Editing a minibinder against a bacterial methyltransferase

The target, a bacterial type 11 methyltransferase or one domain of it: MNYYAAVREAIEKHSPGESILDVGCGGTDTVMAGSFDRRYAVNQTPIPDWPCDAELIIGTWPEVELPESRFDVVTCCQVIEHLPDEAIPAFVAKLEAVAETLIVSVPFMWPKGMCKYHRQDPVDEEKFRGWFSRQPGSISVIQDGRLCRLVAVLGLA

The starting binder, a 66-residue minibinder: QRMSREEIREELSELTNSLSDAELKRFLDYLEEHEPQADDNPPVIARALRILDNPRAKALAERILQ

The two are predicted to dock like this:
């Protein structure tokens, strides 16, 4: 089963709500999951033919300015593994500052060098937990062939 | 009949299990060159599969593009 389905299920369990934000959305429709009044997506670069009924915000996290100070659900999927170590604290601090519920996915235990764009592989549970001040309420490891991904839900308390 | 996203995810899971390490690396590097989460974008997936010298990967790519 693909990690994408697990992320959508987690969003649905935390809906309905007023607002959802997808950080580093790419061409996905993750932001369209669940029932929310306002939907926002952040991407570093423009997305031609943006397919979602959501406001696309072009900017770099964490510097980007947002239309609201808090969101009921924030997702950040397959992004953090691309950051150098020194960028992670500020990146995560803003995620935790704006999210009531934070949902994060990353590659799990991928060998170093498996993807040349990854800076963090391998990521185990201990490394993942070390990035956040919140304790995850749940962590799931999703197997997709011989590849695994971690999906975590990090609520307040 | 066009493959659903769910069918693509399942077929891709099985296929990646059979790829060599070199094929898998080429596939993943291609997917992520320009976009995070490209692994759920069917046109990009199909193009990434087509660059592999692998008959099963090419066959799956053609099914995705139907």
């Amino acid at each position: 089963m693909n990690y994408y389905a697990a992320v959508r299920e987690a969003i649905e369990k935390h809906s309905p709500g007023e607002s959802i934000l997808d950080v580093g959305c790419g061409g996905t429709d993750t932001v369209m999951a669940g029932s929310f009044d306002r939907r926002y997506a952040v991407n570093q670069t423009p997305i031609p033919d943006w397919p979602c009924d959501a406001e696309l915000i072009i900017g770099t996290w964490p510097e980007v300015e947002l239309p609201e100070s808090r969101f009921d659900v924030v997702t950040c999927c397959q992004v953090i593994e691309h950051l150098p170590d020194e960028a992670i604290p500020a990146f995560v601090a803003k995620l935790e500052a704006v999210a009531e519920t934070l949902i994060v996915s990353v590659p799990f235990m991928w060998p170093k060098g498996m993807c040349k764009y990854h800076r963090q592989d391998p990521v185990d549970e201990e490394k993942f937990r070390g990035w956040f001040s919140r304790q995850p309420g749940s962590i799931s490891v999703i197997q997709d062939g011989r590849l695994c991904r971690l999906v975590a839900v990090l609520g307040l308390a | 009949q066009r493959m659903s996203r769910e069918e693509i995810r399942e077929e891709l899971s099985e296929l990646t299990n059979s790829l060599s390490d070199a094929e898998l690396k080429r596939f993943l590097d291609y997917l992520e060159e320009h976009e995070p989460q490209a692994d759920d974008n069917p046109p990009v997936i199909a193009r990434a599969l087509r660059i592999l010298d692998n008959p099963r990967a090419k066959a799956l790519a053609e099914r995705i593009l139907q």

The binder starts with its first helix near the target's Tyr4, Asp144 and Gly145. Its second helix meets the target's Arg146 and the loop from Trp110 to His118, and the binder loop that follows reaches the target's Tyr3, Thr28 and Arg149. All structures and binding effects here come from prediction, not measurement. Edits always name binder residues.

Trial 1. Problem: Lys25 hydrogen-bonds to the target's Gly113 backbone, while Ala46 has no steady target contact. Does Lys25Gln with Ala46Val give the target a stronger partner than the starting design? Solution: No, a far weaker one is predicted, with no reliable placement on the target. Glutamine may lack lysine's reach and charge, or valine may disturb the third helix.

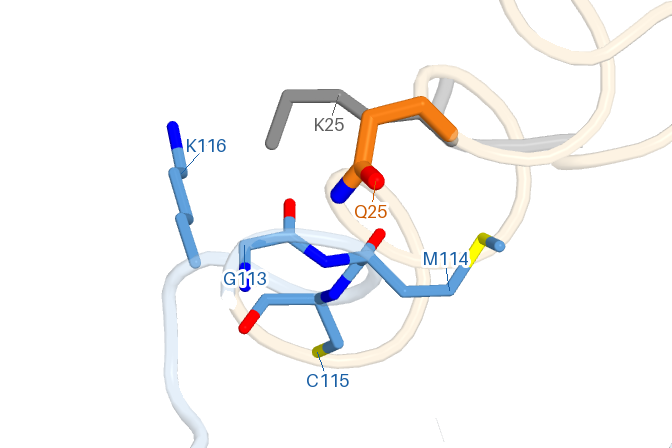
Lys25Gln laid onto the earlier pose near target Gly113 and Met114, with the old side chain gray, the new one orange and target residues blue. The close-ups each come from a single predicted structure, whose polar contacts are dashed; the text goes by what most predictions agree on, which may be fewer bonds.

Trial 2. Problem: Asn17 rests against the target's Gly145, and Leu24 against its Met114, Arg146 and Leu147. How does Asn17Ile with Leu24Pro stack up against the best design so far? Solution: Far behind in predicted binding. No dependable pose emerges. Proline probably disrupts the second helix, though isoleucine may share the blame.

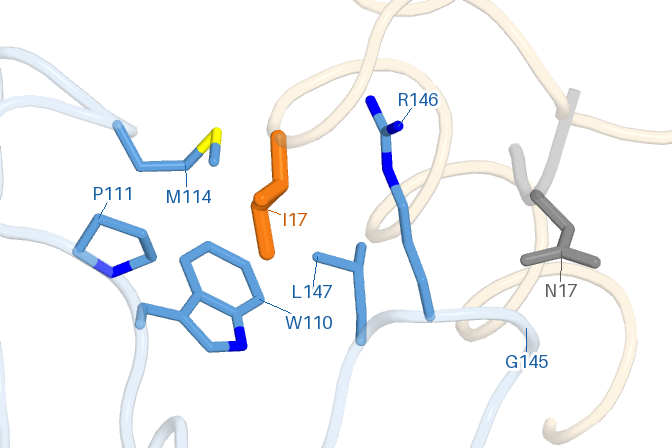
Asn17Ile laid onto the earlier pose near target Gly145 and Arg146.

Trial 3. Problem: Asp40 touches the target's Tyr4 and lies near the like charge of the target's Asp29. Imagine changing only Asp40Met: how would affinity compare? Solution: Predicted affinity is comparable, so the edit is dropped. Methionine keeps Tyr4, adds target Thr28 and removes the charge pairing, which suggests that any repulsion there costs little.

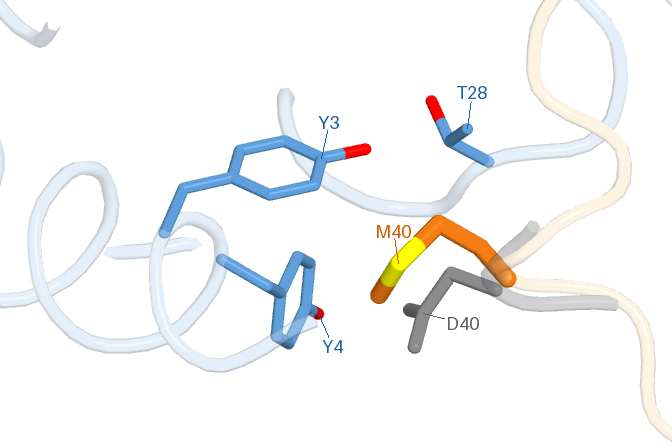
Asp40Met with target Tyr3, Tyr4 and Thr28.

Trial 4. Problem: Asn17 touches the target's Gly145. Glu32 hydrogen-bonds to the target's His82 and His118 and contacts its Cys115, but sits near its negative Glu81. Would you expect Asn17Ala with Glu32Ile to help engagement? Solution: No, it should hinder engagement, and the modelled pose is uncertain. Alanine offers less surface and branched isoleucine may fit poorly by the histidines, but neither effect is isolated.

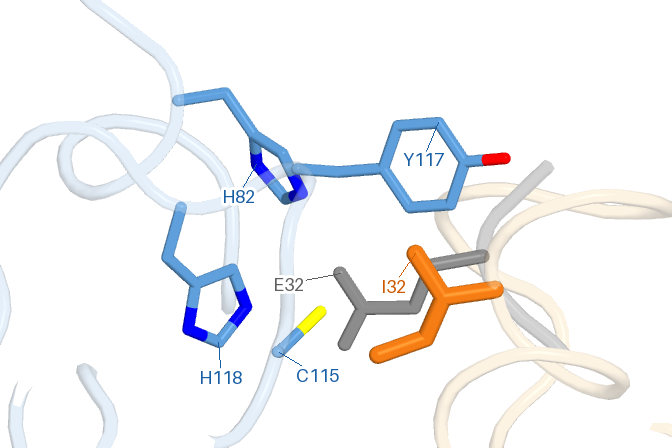
Glu32Ile with target His82, Cys115 and His118.

Trial 5. Problem: Leu24 and Leu28 together cover the target's Trp110, Met114, Arg146 and Leu147. Before Leu24Val with Leu28Ser goes on an order sheet, does it hurt binding? Solution: Yes, predicted binding suffers, and the binder cannot be placed with confidence. Shortening both side chains, and making one polar, probably leaves this largely hydrophobic patch poorly covered.

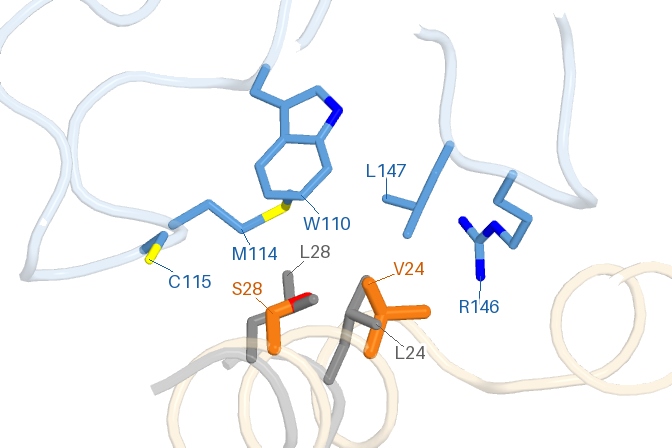
Leu24Val and Leu28Ser with target Trp110, Met114 and Leu147.

Trial 6. Problem: Pro36 only grazes the target's Gly24, Gly26 and Gln78. Could you check whether Pro36Asp makes a stronger partner than the best design so far? Solution: No, a predicted equivalent, and it is not kept. Aspartate settles against Gly26 and binder Glu33 gains a salt bridge to target Lys116, while binder Glu32 loses target His118. Gains and losses may cancel.

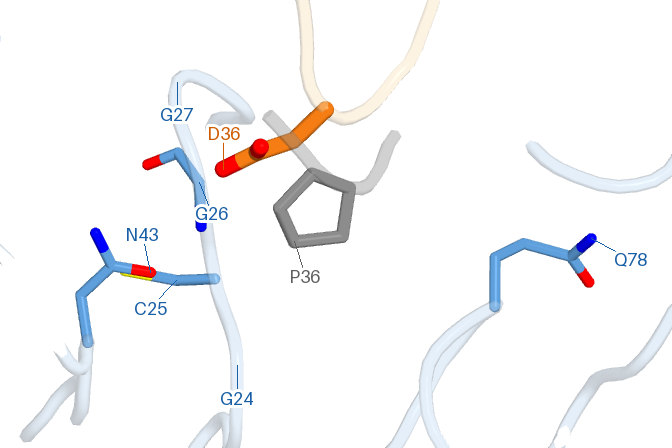
Pro36Asp with target Gly24, Gly26 and Gln78.

Trial 7. Problem: Ser13 hydrogen-bonds to the target's Asp144 and Gly145 backbone. How does Ser13Ala stack up on binding? Solution: It is predicted to be ahead, and becomes the best design so far. Alanine still touches Asp144 but gives up the hydrogen bonds, so the contacts do not explain the gain. Its stronger helix preference may steady the first helix.

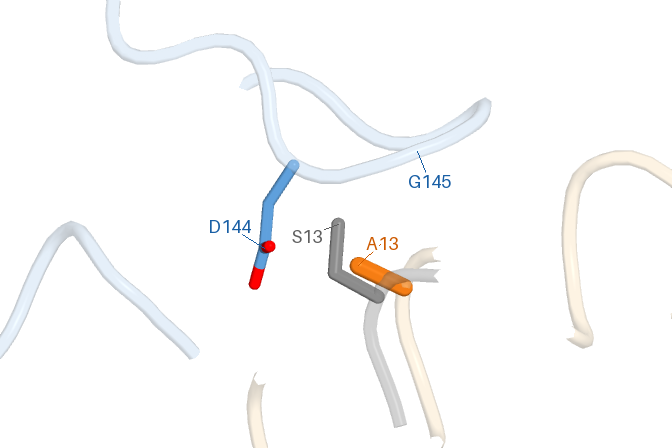
Ser13Ala with target Asp144 and Gly145.

Trial 8. Problem: The backbone of Leu19 hydrogen-bonds to the target's Arg146. Picture the best design so far with only Leu19Arg added: how would affinity compare? Solution: Predicted affinity is far lower, with no trustworthy pose. Arginine could offer the same backbone bond, so the side chain is the likely trouble: it may repel Arg146 or remove hydrophobic support within the binder.

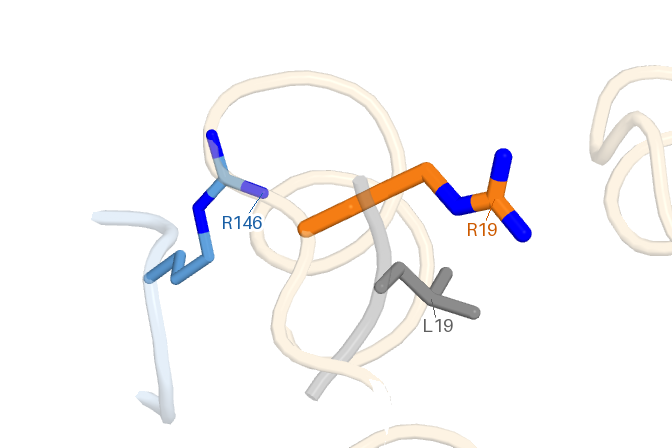
Leu19Arg laid onto the earlier pose near target Arg146.

Trial 9. Problem: Glu33 lies against the target's Tyr117, and Glu35 brushes its Gly27. Should Glu33Gln with Glu35Lys help the binder engage? Solution: No, it is expected to hinder engagement greatly, and the pose is unresolved. The old contacts hardly explain this. The charge reversal at position 35 is a possible cause, but it is not tested alone.

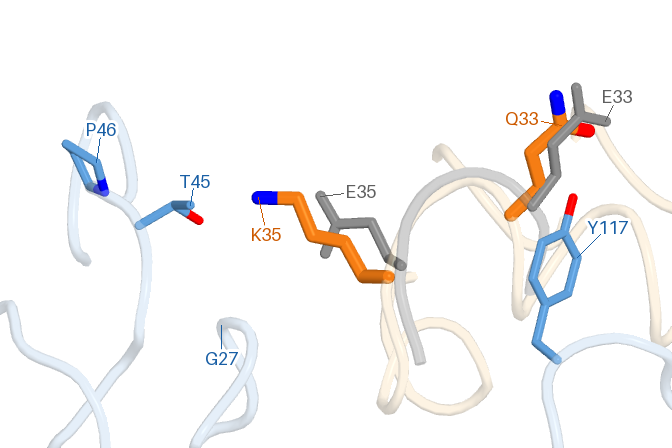
Glu33Gln and Glu35Lys with target Gly27 and Tyr117.

Trial 10. Problem: Glu32 hydrogen-bonds to the target's His82 and His118, and Glu33 touches its Tyr117. Does Glu32Asp with Glu33Leu hurt binding? Solution: Yes, predicted binding suffers badly, and no convincing complex forms. Aspartate may keep an awkward charge near target Glu81 while reaching the histidines less well, and leucine cannot hydrogen-bond through its side chain. Either could matter.

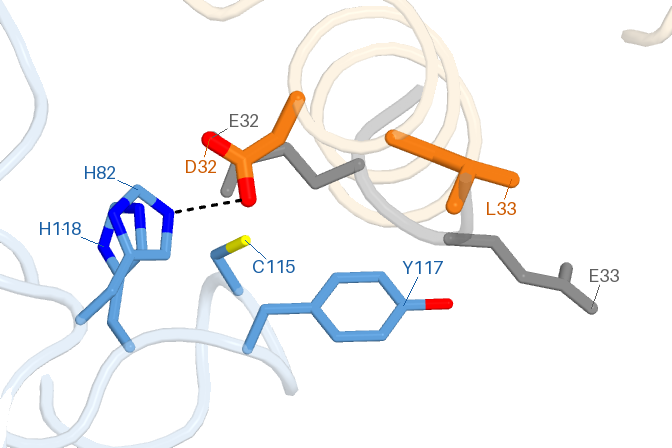
Glu32Asp and Glu33Leu with target His82, Tyr117 and His118.

Trial 11. Problem: Asn17 touches the target's Gly145 and hydrogen-bonds to its Arg146 backbone, while Ala22 makes no lasting target contact. Does Asn17Tyr with Ala22Glu give the target a stronger partner? Solution: Yes, a stronger one is predicted, and both edits carry forward. Tyrosine lies against Gly145 and Arg146 and hydrogen-bonds to the Gly145 backbone, and binder Thr16 now engages Arg146 too. A broad ring plausibly suits this loop, although Glu22, still off the interface, could help indirectly.

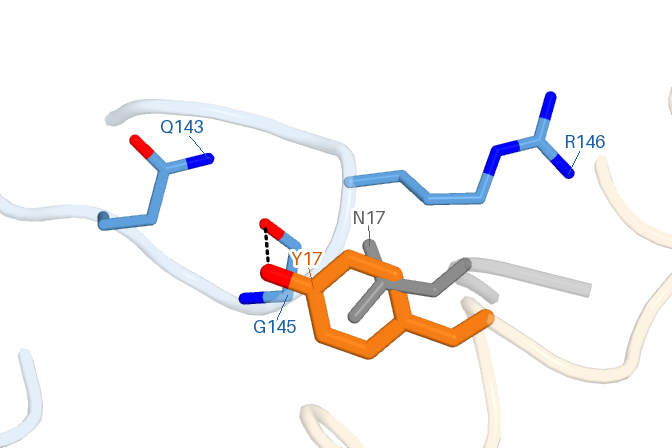
Asn17Tyr with target Gln143, Gly145 and Arg146.

Trial 12. Problem: Lys25 still hydrogen-bonds to the target's Gly113 backbone. How does Lys25Ile stack up against the best design so far? Solution: Far behind in predicted binding, without a credible pose. Isoleucine's side chain cannot donate that bond. Together with the glutamine variant in trial 1, this suggests a need for a long, positively charged donor.

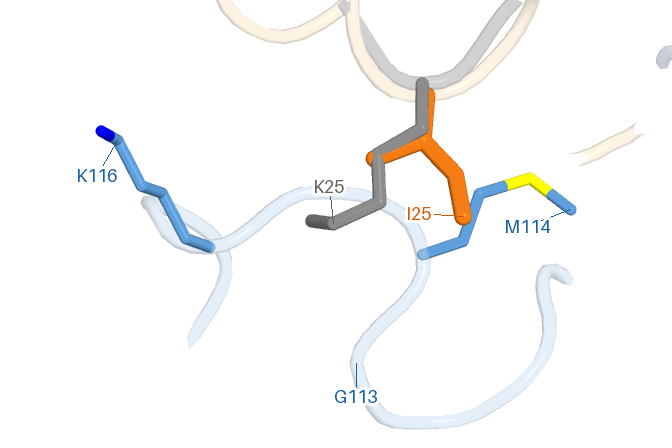
Lys25Ile with target Gly113, Met114 and Lys116.

Trial 13. Problem: Glu6 rests on the target's Tyr4, and Ser20 skims its Arg146. Imagine a version with Glu6Asp and Ser20Lys: how would affinity compare? Solution: Predicted affinity is roughly unchanged, and neither edit stays. Asp6 trades Tyr4 for a salt bridge with target Arg8, perhaps an even exchange, while Lys20 hardly reaches Arg146.

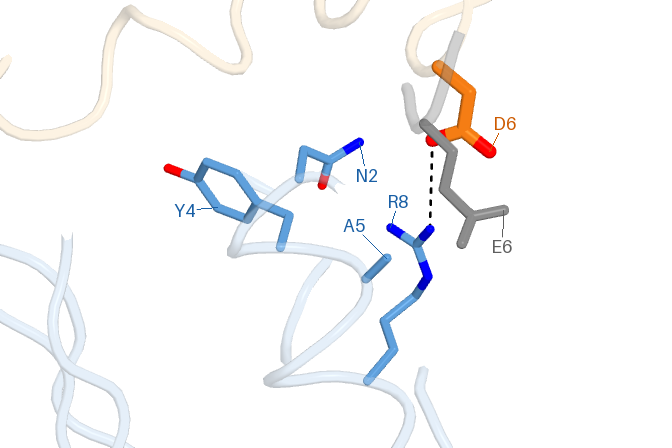
Glu6Asp with target Tyr4 and Arg8.

Trial 14. Problem: Glu32 hydrogen-bonds to the target's His82 and His118, close to its Glu81. Asp39 hydrogen-bonds to the target's Tyr3 and forms a salt bridge with its Arg149. Would you expect Glu32Gly with Asp39Glu to help engagement? Solution: Yes, it should help, and this becomes the best design so far. Gly32 loses the histidine bonds and only brushes target Cys115 and Tyr117. Glu39 keeps the salt bridge but itself approaches Glu81, while binder Arg9 and Asp40 take up hydrogen bonds to Tyr3. Glycine may relieve crowding or repulsion, which would fit the isoleucine and aspartate results, but neither edit can be credited alone.

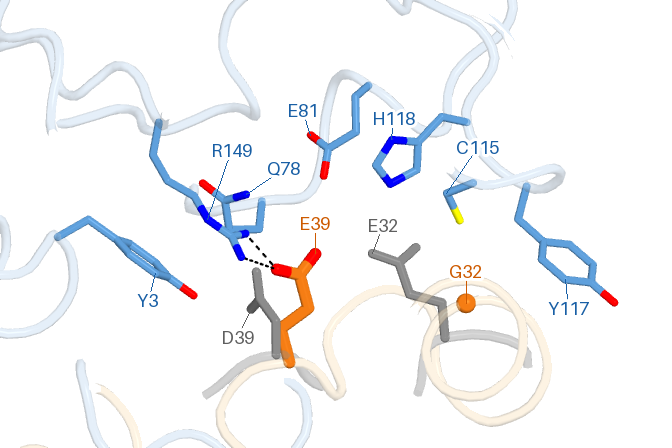
Glu32Gly and Asp39Glu with target Glu81, His118 and Arg149.

Trial 15. Problem: Leu24 nestles against the target's Met114 and Leu147, and Glu33 against its Tyr117. Before Leu24Met with Glu33Ser is ordered, does it hurt binding? Solution: Yes, predicted binding suffers. Met24 leaves both hydrophobic partners for target Arg146, while Ser33 keeps Tyr117. As the proline and valine variants also hint, leucine's shape may suit position 24, though each replacement comes with another edit.

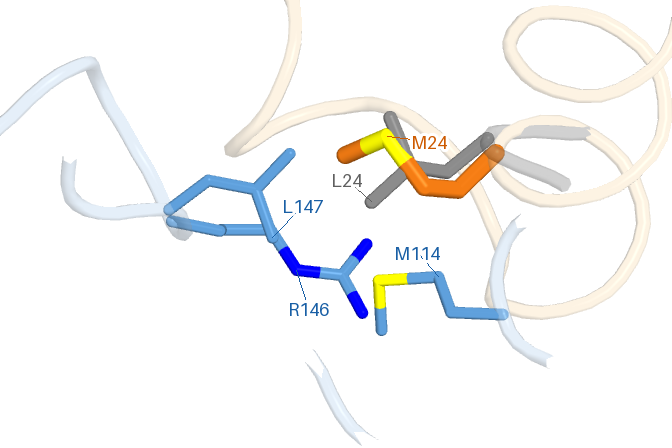
Leu24Met with target Met114, Arg146 and Leu147.

Trial 16. Problem: Tyr17 covers the target's Gly145 and Arg146 and hydrogen-bonds to the Gly145 backbone, and Glu33 contacts the target's Tyr117. Does Tyr17Gln with Glu33Met make a stronger partner? Solution: No, a far weaker one is predicted, and its position on the target is uncertain. Losing the ring's broad contact is a plausible cause, though methionine may contribute.

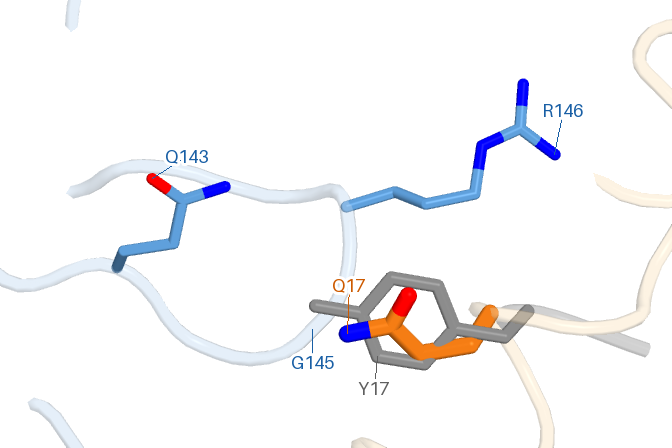
Tyr17Gln with target Gln143, Gly145 and Arg146.

Trial 17. Problem: Glu6 touches the target's Tyr4, and Glu33 its Tyr117. How does Glu6Tyr with Glu33Gln stack up against the best design so far? Solution: Ahead in predicted binding, and both edits are kept. Tyr6 spreads across target Asn2, Tyr4 and Ala5, and its backbone hydrogen-bonds to Asn2. Gln33 adds a hydrogen bond to Tyr117. Both may help, and glutamine's presence here suggests that the loss in trial 9 stems from Glu35Lys or the different surrounding sequence.

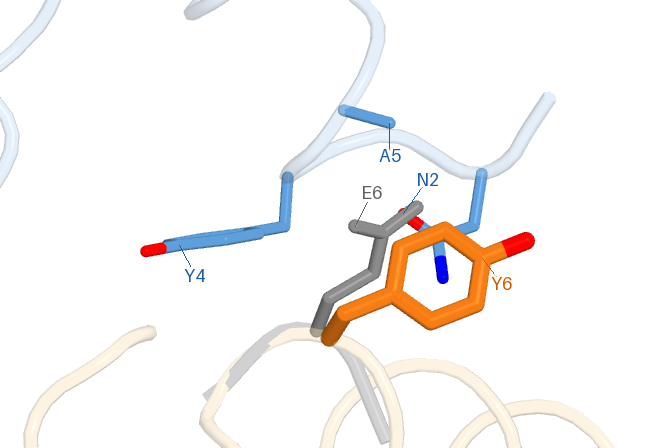
Glu6Tyr with target Asn2, Tyr4 and Ala5.

The overall best design comes from trial 17: QRMSRYEIREELAELTYSLSDEELKRFLDYLGQHEPQAEDNPPVIARALRILDNPRAKALAERILQ

It carries Glu6Tyr, Ser13Ala, Asn17Tyr, Ala22Glu, Glu32Gly, Glu33Gln and Asp39Glu. It is predicted to bind far better than the start, with a confidently modelled interface.

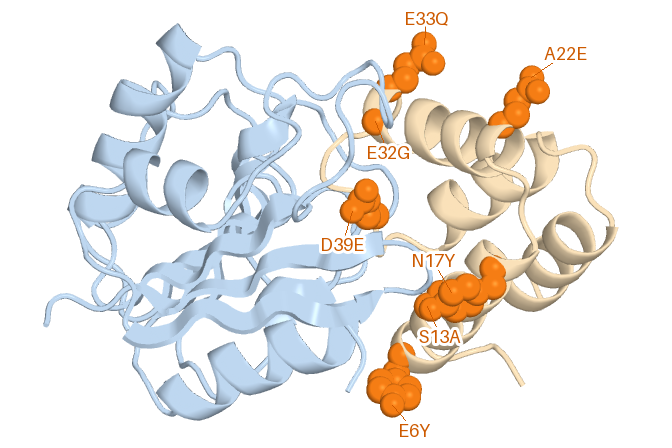
The final complex, with the target pale blue, the binder pale orange and side chains that differ from the start as orange spheres.

What does this target want from a binder? On the first helix, the predictions favor tyrosine at position 6 against the target's N-terminal residues, alanine at 13, and tyrosine at 17 over the target's Gly145 and Arg146. On the second, they favor leucines at 24 and 28 for the target's Trp110, Met114 and Leu147, lysine at 25 for its Gly113 backbone, glycine at 32, and glutamine at 33 for its Tyr117. Salt bridges complete the modelled interface: binder Arg5, Arg9, Asp21 and Glu39 pair with target Asp29, Asp144, Arg146 and Arg149, respectively.

The predictions argue most directly against arginine at 19 and isoleucine at 25. They also caution against proline in the second helix, shrinking its leucines, isoleucine or aspartate at 32, and lysine at 35. Those cautions, like most of the preferences above, rest on paired edits or modelled contacts, so each position's own contribution remains uncertain.